A long, largely nonpolar helical surface with charged residues and loops along its edges poses a particular problem: a binder has to cover the greasy parts without stranding polar groups away from water. Here that surface belongs to a cyclic nucleotide-binding domain-containing protein from Chloroflexota, and the binder is an 88-residue miniprotein with two helices. All the structures and changes in binding below come from computation, not experiment.

Target sequence: MAYYPDLIQVFKTIPLFLDLKEFQLAKLAEIAEISEFESHSPILKEGAKPDCIYIVLEGEIKVEVFVPVCGNSETSRLGPLDILGWSALTPVVRQRTGTATAVTNCSLLKLDSRKLITLCEQDHDIGFIIYKRISNVTARSFLTTRLQLMNLLMAYCHDRSPAPDQE

Starting binder sequence: NKQIKKFALEGIKQILALLKEQFKDVDKFIKKLERKLKKAGGSKLSKMLIYREFQDDLLDNYFEYTDKMLVVVENFYKKVEAEKKANS

Backbone model:
Amino acid sequence: MAYYPDLIQVFKTIPLFLDLKEFQLAKLAEIAEISEFESHSPILKEGAKPDCIYIVLEGEIKVEVFVPVCGNSETSRLGPLDILGWSALTPVVRQRTGTATAVTNCSLLKLDSRKLITLCEQDHDIGFIIYKRISNVTARSFLTTRLQLMNLLMAYCHDRSPAPDQE
Amino acid sequence: NKQIKKFALEGIKQILALLKEQFKDVDKFIKKLERKLKKAGGSKLSKMLIYREFQDDLLDNYFEYTDKMLVVVENFYKKVEAEKKANS
Repeated sequence: MAYYPDLIQVFKTIPLFLDLKEFQLAKLAEIAEISEFESHSPILKEGAKPDCIYIVLEGEIKVEVFVPVCGNSETSRLGPLDILGWSALTPVVRQRTGTATAVTNCSLLKLDSRKLITLCEQDHDIGFIIYKRISNVTARSFLTTRLQLMNLLMAYCHDRSPAPDQE
Repeated sequence: NKQIKKFALEGIKQILALLKEQFKDVDKFIKKLERKLKKAGGSKLSKMLIYREFQDDLLDNYFEYTDKMLVVVENFYKKVEAEKKANS
């Protein structure tokens, strides 16, 4: 279990916030907390809109989507500095949130989505950096999820018919 | 076995077609983003709002096509189950 006595120092280690000044990092620290999750414990449930954003500080997280007949299918794997729950910043539509489960013991930096949105609207330097970085991460992640869905079918194109891991 | 492989290839083709459609939309979103940023000047508020709109567009597109692709996967597994039942 990691010890984080000074959240401003934690924020300084996160490349997402590199361009922020110390007084802006202090604003983030006021709305942030450390959340710990034991191995195999759930972090986010499929189907629920997240109410917070997590940034991984330590550990590994898997994200899975339930496919009828097939079972849970991993769509992404997250490690240090990856973001979980960034759809919490989207006011428009959220149709499907995968189940996020700790693979190892995890330490996460938790940011309440409503407080973060308010902060972004009050401090536009923070807001610009947050939305620019998150949109870049979002655009980069699309192909990974699609490749995972194709892999489920590609396993049946070989000589051996695989069973889903749910068995 | 041979029929199940055929079903899998059909599903892959459908997913690739959906992926192609998805990225055409993403390209439109990127072009819109670039156009709006060029007009925005230096205002951080204006840039923040432009990127927020882009993020909203990306997520709507992501969820729409994820739902469509999951239907393809679900239909594939239904065909596999039906094929196994017919052969047992």

Each variant is built on the working design, meaning the best binder so far, and compared with it. Substitutions are always in the binder.

The first variant combines Gln55→Phe and Phe63→Arg in helix 2. Gln55 touches the target's Ile134 and hydrogen-bonds to Thr138 and the Ser135 backbone, while Phe63 rests on the target's Ser87, Arg94 and Gln95. The pair is predicted to bind more tightly and becomes the working design. Phe55 reaches the target's Trp86, Leu89, Thr90, Tyr131, Ile134 and Thr138, and Arg63 lies against the target's Arg94 and Arg96. Filling a mostly nonpolar hollow plausibly outweighs the lost hydrogen bonds, though this variant alone cannot separate the two substitutions.

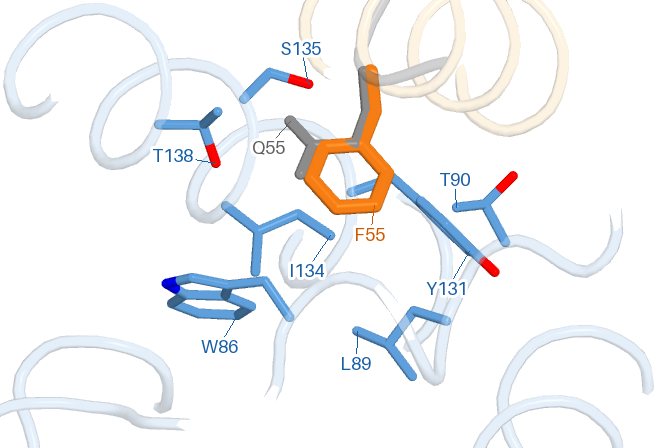
Gln55→Phe, with the old side chain in gray, the new one in orange, and target residues including Trp86, Leu89, Tyr131 and Ile134 in blue. Only one of the repeated predictions is pictured each time, with dashes for its possible hydrogen bonds; the description keeps to bonds found in a majority of the models.

Next come Leu16→Val in helix 1, where leucine contacts the target's Met150, and Lys47→Trp in helix 2, where lysine contacts the target's Phe128. Predicted binding is about the same, so neither is kept. Val16 only grazes Met150, and Trp47 finds no partner beyond Phe128. Both effects may be small, or they may cancel.

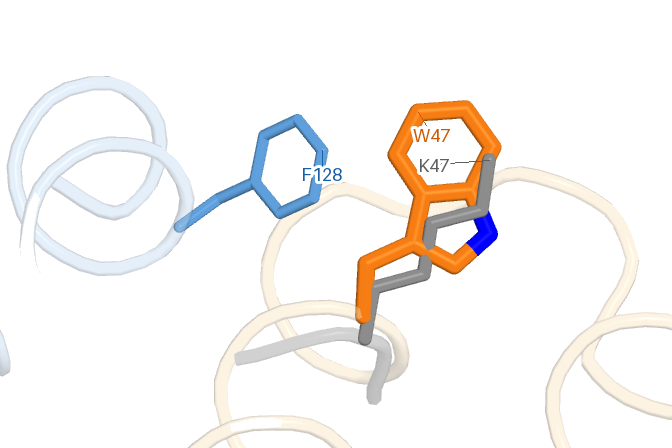
Lys47→Trp beside the target's Phe128.

Asp67→Ser replaces a helix 2 residue that forms a salt bridge with the target's Arg96. The prediction hardly moves, and the working design stands. Ser67 has no lasting contact with the target. The bridge probably contributes little, as is common when water competes for both charges.

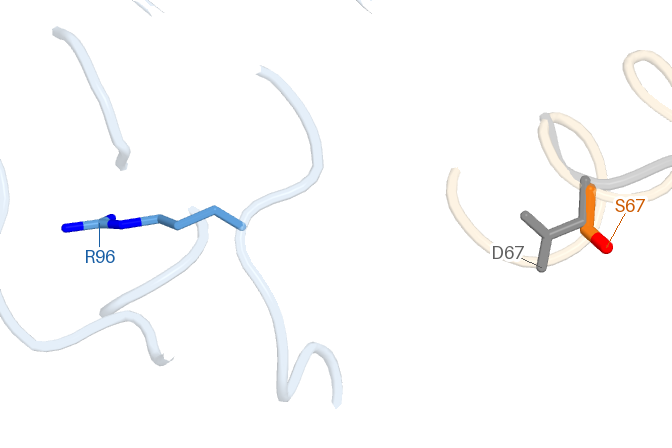
Asp67→Ser and the target's Arg96.

Met48→Gln alters a helix 2 side chain lying among the target's Cys120, Gly127, Phe128 and Tyr131. This variant is predicted to bind more weakly, so Met48 stays. Glutamine keeps those neighbors and even adds a hydrogen bond to the Cys120 backbone. That bond likely fails to repay the cost of stripping water from an amide in a nonpolar pocket.

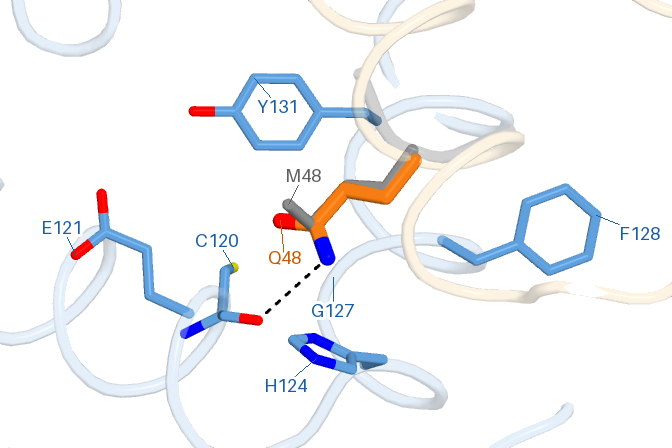
Met48→Gln among the target's Cys120, Gly127, Phe128 and Tyr131.

Lys44→Thr and Leu59→His are both in helix 2. Lys44 touches the target's His124 and Phe128 and pairs with its Asp125, while Leu59 meets the target's Ser87 and Thr90. Modelled binding is essentially unchanged, and the pair is set aside. Thr44 trades the salt bridge for a hydrogen bond to Asp125, and His59 keeps leucine's partners while adding the target's Arg94. Each seems to offer roughly what it replaces.

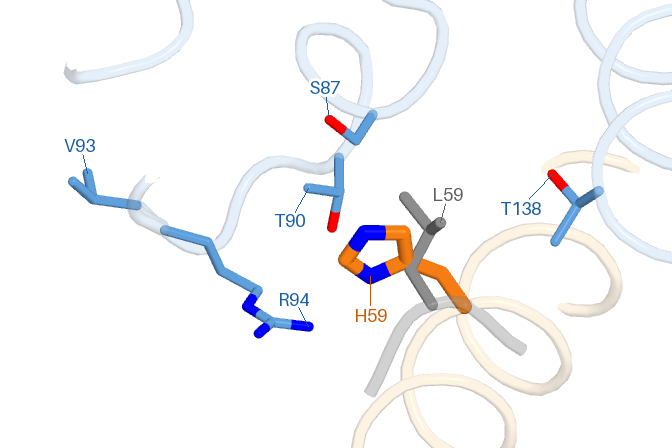
Leu59→His near the target's Ser87, Thr90 and Arg94.

In helix 1, Leu19→Phe enlarges a residue that leans on the target's Arg146. The result is predicted to bind more tightly, and Phe19 joins the working design. The ring spans the target's Phe142, Leu143 and Arg146. The binder's Gln22 and Phe23 now also reach Phe142, and its Ile15 meets the target's Leu149, suggesting that this stretch of helix sits more snugly.

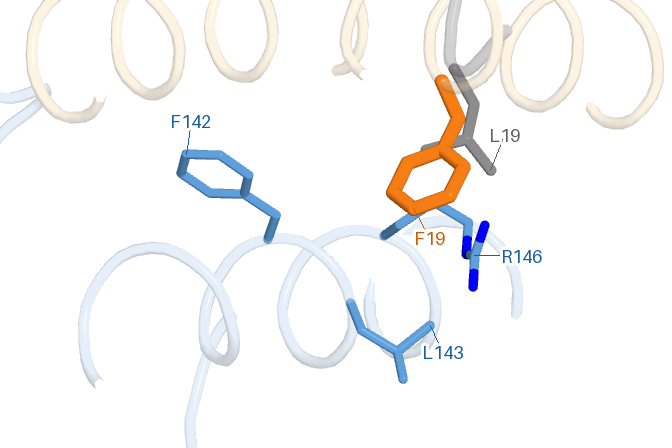
Leu19→Phe with the target's Phe142, Leu143 and Arg146.

Another helix 2 variant pairs Arg52→Tyr with Met69→Gln. Arg52 forms a salt bridge with the target's Glu121 and lies on its Tyr131, and Met69 touches the target's Leu149. This one is predicted to bind far more weakly and is dropped. Tyr52 still meets Tyr131 and Gln69 still meets Leu149, but the bridge is gone and a polar amide now faces a leucine. Either change, or both, could be responsible.

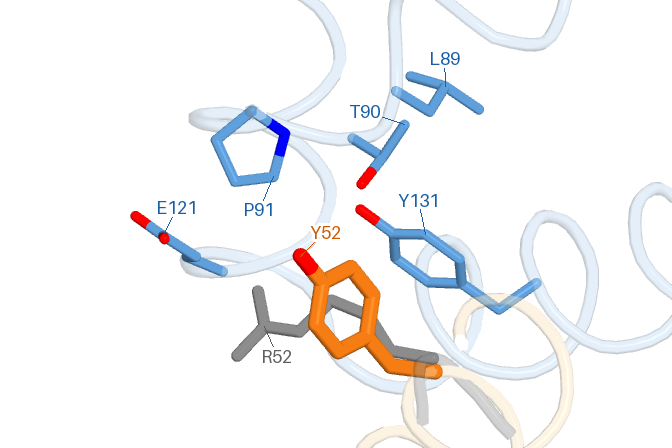
Arg52→Tyr with target residues including Glu121 and Tyr131.

Arg63→Phe restores the starting residue at this position. The arginine contacts the target's Arg94 and Gln95, hydrogen-bonding to the Arg94 backbone while sitting close to its positive charge. Binding is predicted to be much the same, so Arg63 remains. Phe63 rests against the target's Ser87, Gln95 and Arg96 instead. Since the two residues appear interchangeable here, Phe55 probably supplies the gain in the first variant.

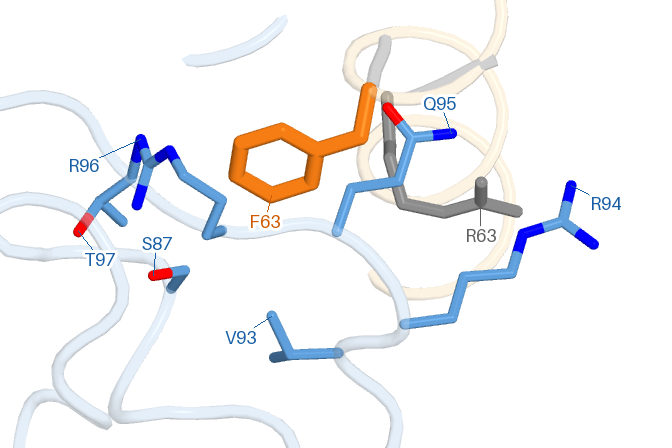
Arg63→Phe near the target's Ser87, Arg94, Gln95 and Arg96.

Asp67→Val puts a branched nonpolar group in place of the aspartate paired with the target's Arg96. No real change in binding is predicted, and the working design keeps its aspartate. Val67 makes no stable contact, while the binder's Asp60 picks up a salt bridge with the target's Arg94. That may compensate, but the serine variant also suggests the original bridge is dispensable.

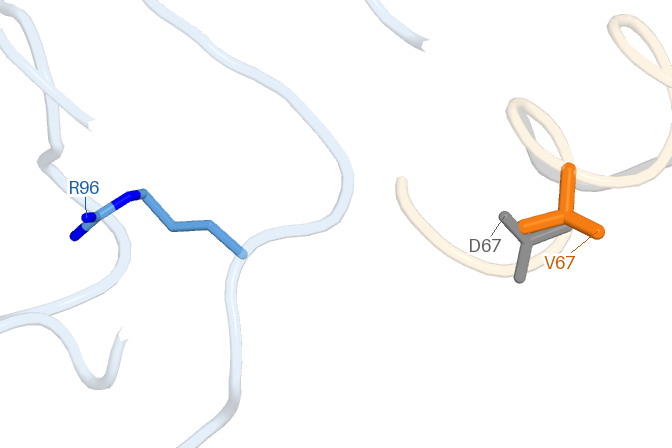
Asp67→Val and the target's Arg96.

Tyr51→Phe removes the hydroxyl from a helix 2 ring set against the target's Phe128, Tyr131 and Lys132. The variant is predicted to bind more weakly, so tyrosine is retained. Phe51 touches the same residues, and the only loss is a distant one, between the binder's Leu70 and the target's Arg96. The contacts do not explain this result.

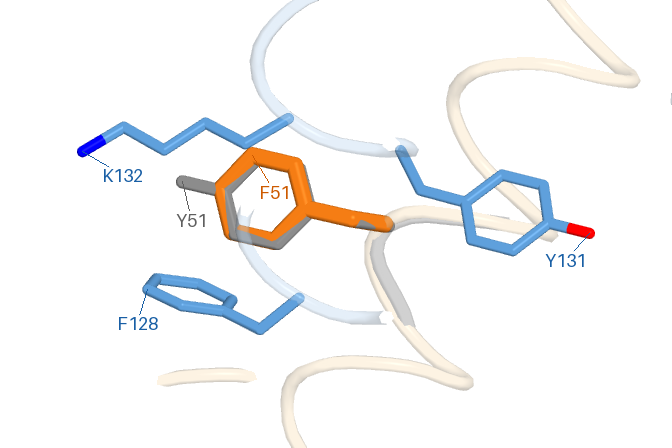
Tyr51→Phe against the target's Phe128, Tyr131 and Lys132.

Farther along helix 2, Thr66→Ile changes a residue that just brushes the target's Thr145. With isoleucine the binder is predicted to bind more weakly, and Thr66 stays. Ile66 makes fuller contact with Thr145, but the binder's Phe19 and Gln22 lose the target's Phe142, and its Ile15 loses the target's Leu149. The added bulk may nudge helix 1 away.

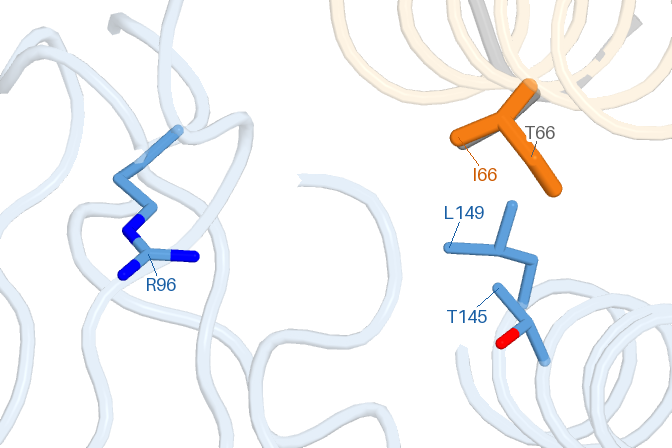
Thr66→Ile with the target's Arg96, Thr145 and Leu149.

Asn1→Met changes the binder's N-terminal residue, which has no regular partner, and comes with Leu45→Lys in helix 2, next to the target's His124. Computed binding stays level, so neither is carried forward. Met1 remains free and Lys45 still touches His124, presumably because lysine's hydrocarbon stem can stand in for leucine at the rim.

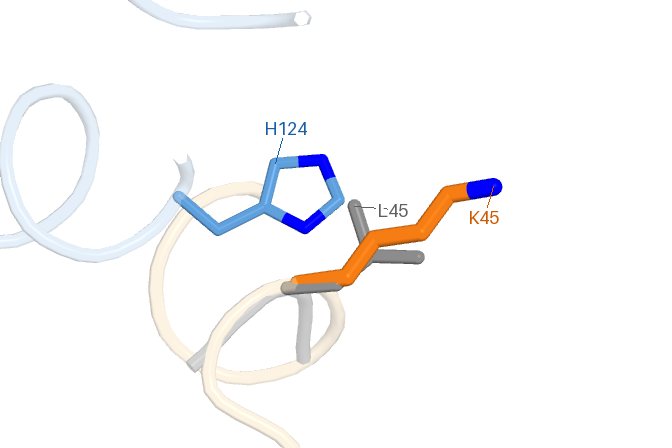
Leu45→Lys beside the target's His124.

Met48→Tyr is tried together with Arg63→Pro. Met48 occupies the pocket formed by the target's Cys120, His124, Gly127, Phe128 and Tyr131, and Arg63 lies along the target's Arg94 and Gln95. The combination is predicted to bind more weakly and is discarded. The binder adopts a different pose, with Tyr48 on the target's Leu153, Met154 and Cys157, and Pro63 on the target's Val92. Tyrosine may be too large for the pocket, and proline may distort the helix, but their effects cannot be told apart.

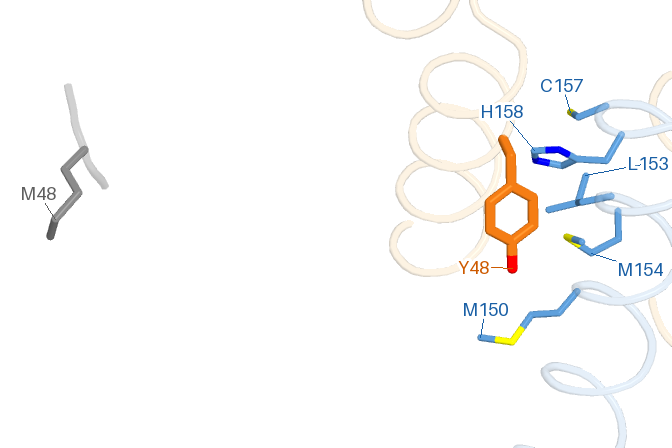
Met48→Tyr, with the old binder overlaid on the new pose, near the target's Leu153, Met154 and Cys157.

Leu16→Asp and Leu70→Glu place an acid in each helix. Leu16 touches the target's Met150, and Leu70 sits among the target's Val65, Val67, Arg96 and Leu149. The variant is predicted to bind more weakly, and both leucines stay. Asp16 forms a salt bridge with the target's Arg146, while Glu70 keeps only Leu149. Lost nonpolar packing at either site likely costs more than the new bridge returns.

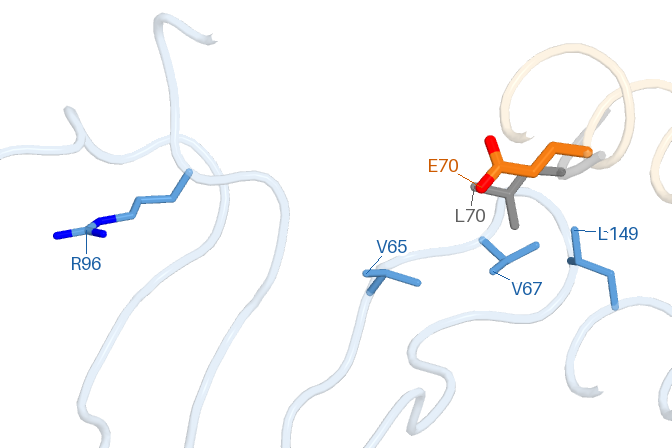
Leu70→Glu with the target's Val65, Val67, Arg96 and Leu149.

Leu58→Gln changes the middle of helix 2, where leucine contacts the target's Ser135 and Phe142. This variant is predicted to bind far more weakly, so Leu58 is kept. Gln58 holds on to Phe142 alone, and the binder's Phe19 loses the target's Phe142 and Leu143. A polar group here probably disrupts a hydrophobic cluster that both binder helices rely on.

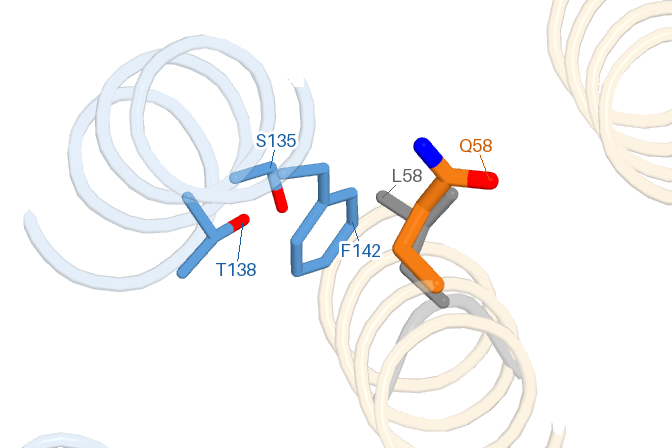
Leu58→Gln with the target's Ser135, Thr138 and Phe142.

One position along, Leu59→Ala shortens a side chain touching the target's Ser87, Thr90 and Val93. The alanine variant is predicted to bind more tightly and becomes the working design. Ala59 meets the target's Trp86 and Thr90, and the binder's Phe55 and Asp60 gain the target's Ser135 and Val92, respectively. Some contacts with the target's Arg94 and Arg96 disappear. A small residue may let the helix settle closer than either leucine or histidine allows.

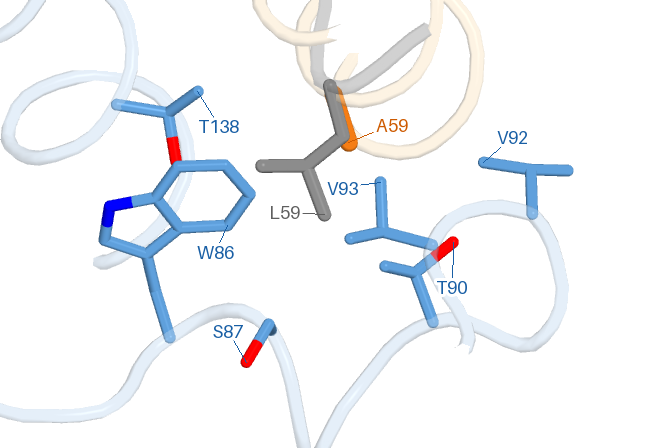
Leu59→Ala near the target's Trp86, Ser87, Thr90 and Val93.

Ile15→Leu and Phe23→Asp both lie in helix 1. Ile15 touches the target's Leu149 and Met150, while Phe23 has no consistent partner in the current working design. Together they yield a binder predicted to bind more tightly, and both are adopted. Leu15 keeps Met150, Asp23 forms a salt bridge with the target's Arg146, and the binder's Ile12 and Phe19 now reach Met150 too. The charge pair and the repacking are both plausible causes, and neither substitution is tested alone.

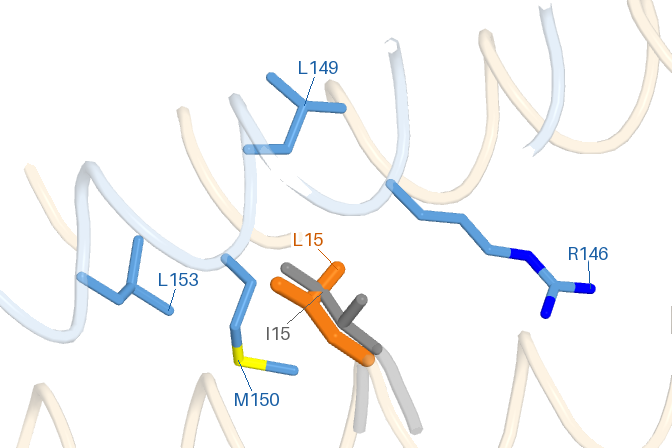
Ile15→Leu with the target's Arg146, Leu149, Met150 and Leu153.

That variant is the best overall. It carries Ile15→Leu, Leu19→Phe, Phe23→Asp, Gln55→Phe, Leu59→Ala and Phe63→Arg, and is predicted to bind far more tightly than the start, with a confidently modelled interface.

Final binder sequence: NKQIKKFALEGIKQLLALFKEQDKDVDKFIKKLERKLKKAGGSKLSKMLIYREFFDDLADNYREYTDKMLVVVENFYKKVEAEKKANS

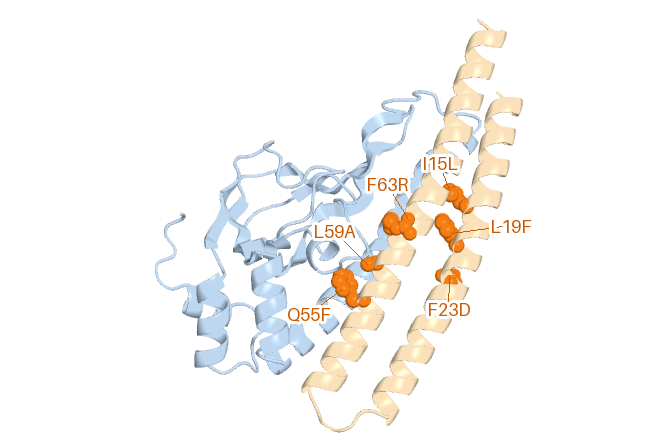
The whole final complex, with the target in pale blue, the binder in pale orange, and side chains that differ from the start as orange spheres.

For this target, the predictions favor a hydrophobic strip on helix 2 with each side chain sized to its site. That means flexible Met48 in the pocket by the target's Phe128, aromatic Phe55 by the target's Trp86 and Ile134, Leu58 on the target's Phe142, and a small Ala59 facing the target's Thr90. Tyrosine is preferred to phenylalanine at binder position 51. On helix 1 they favor an aromatic residue at position 19, near the target's Arg146 and Met150. Evidence from paired substitutions, which is less certain, supports leucines at binder positions 15, 16 and 70, methionine at 69, and charges that complement the rim: Arg52 for the target's Glu121 and Asp23 for its Arg146.

Binder positions 1, 44, 45, 47 and 67 tolerate the replacements tried, and 63 accepts arginine or phenylalanine. The predictions disfavor glutamine at 48 or 58 and isoleucine at 66, and, less certainly, a large ring at 48, acids on the nonpolar face and proline within helix 2. An added hydrogen bond or salt bridge is not expected to help much if it means burying a polar group where a nonpolar one already fits.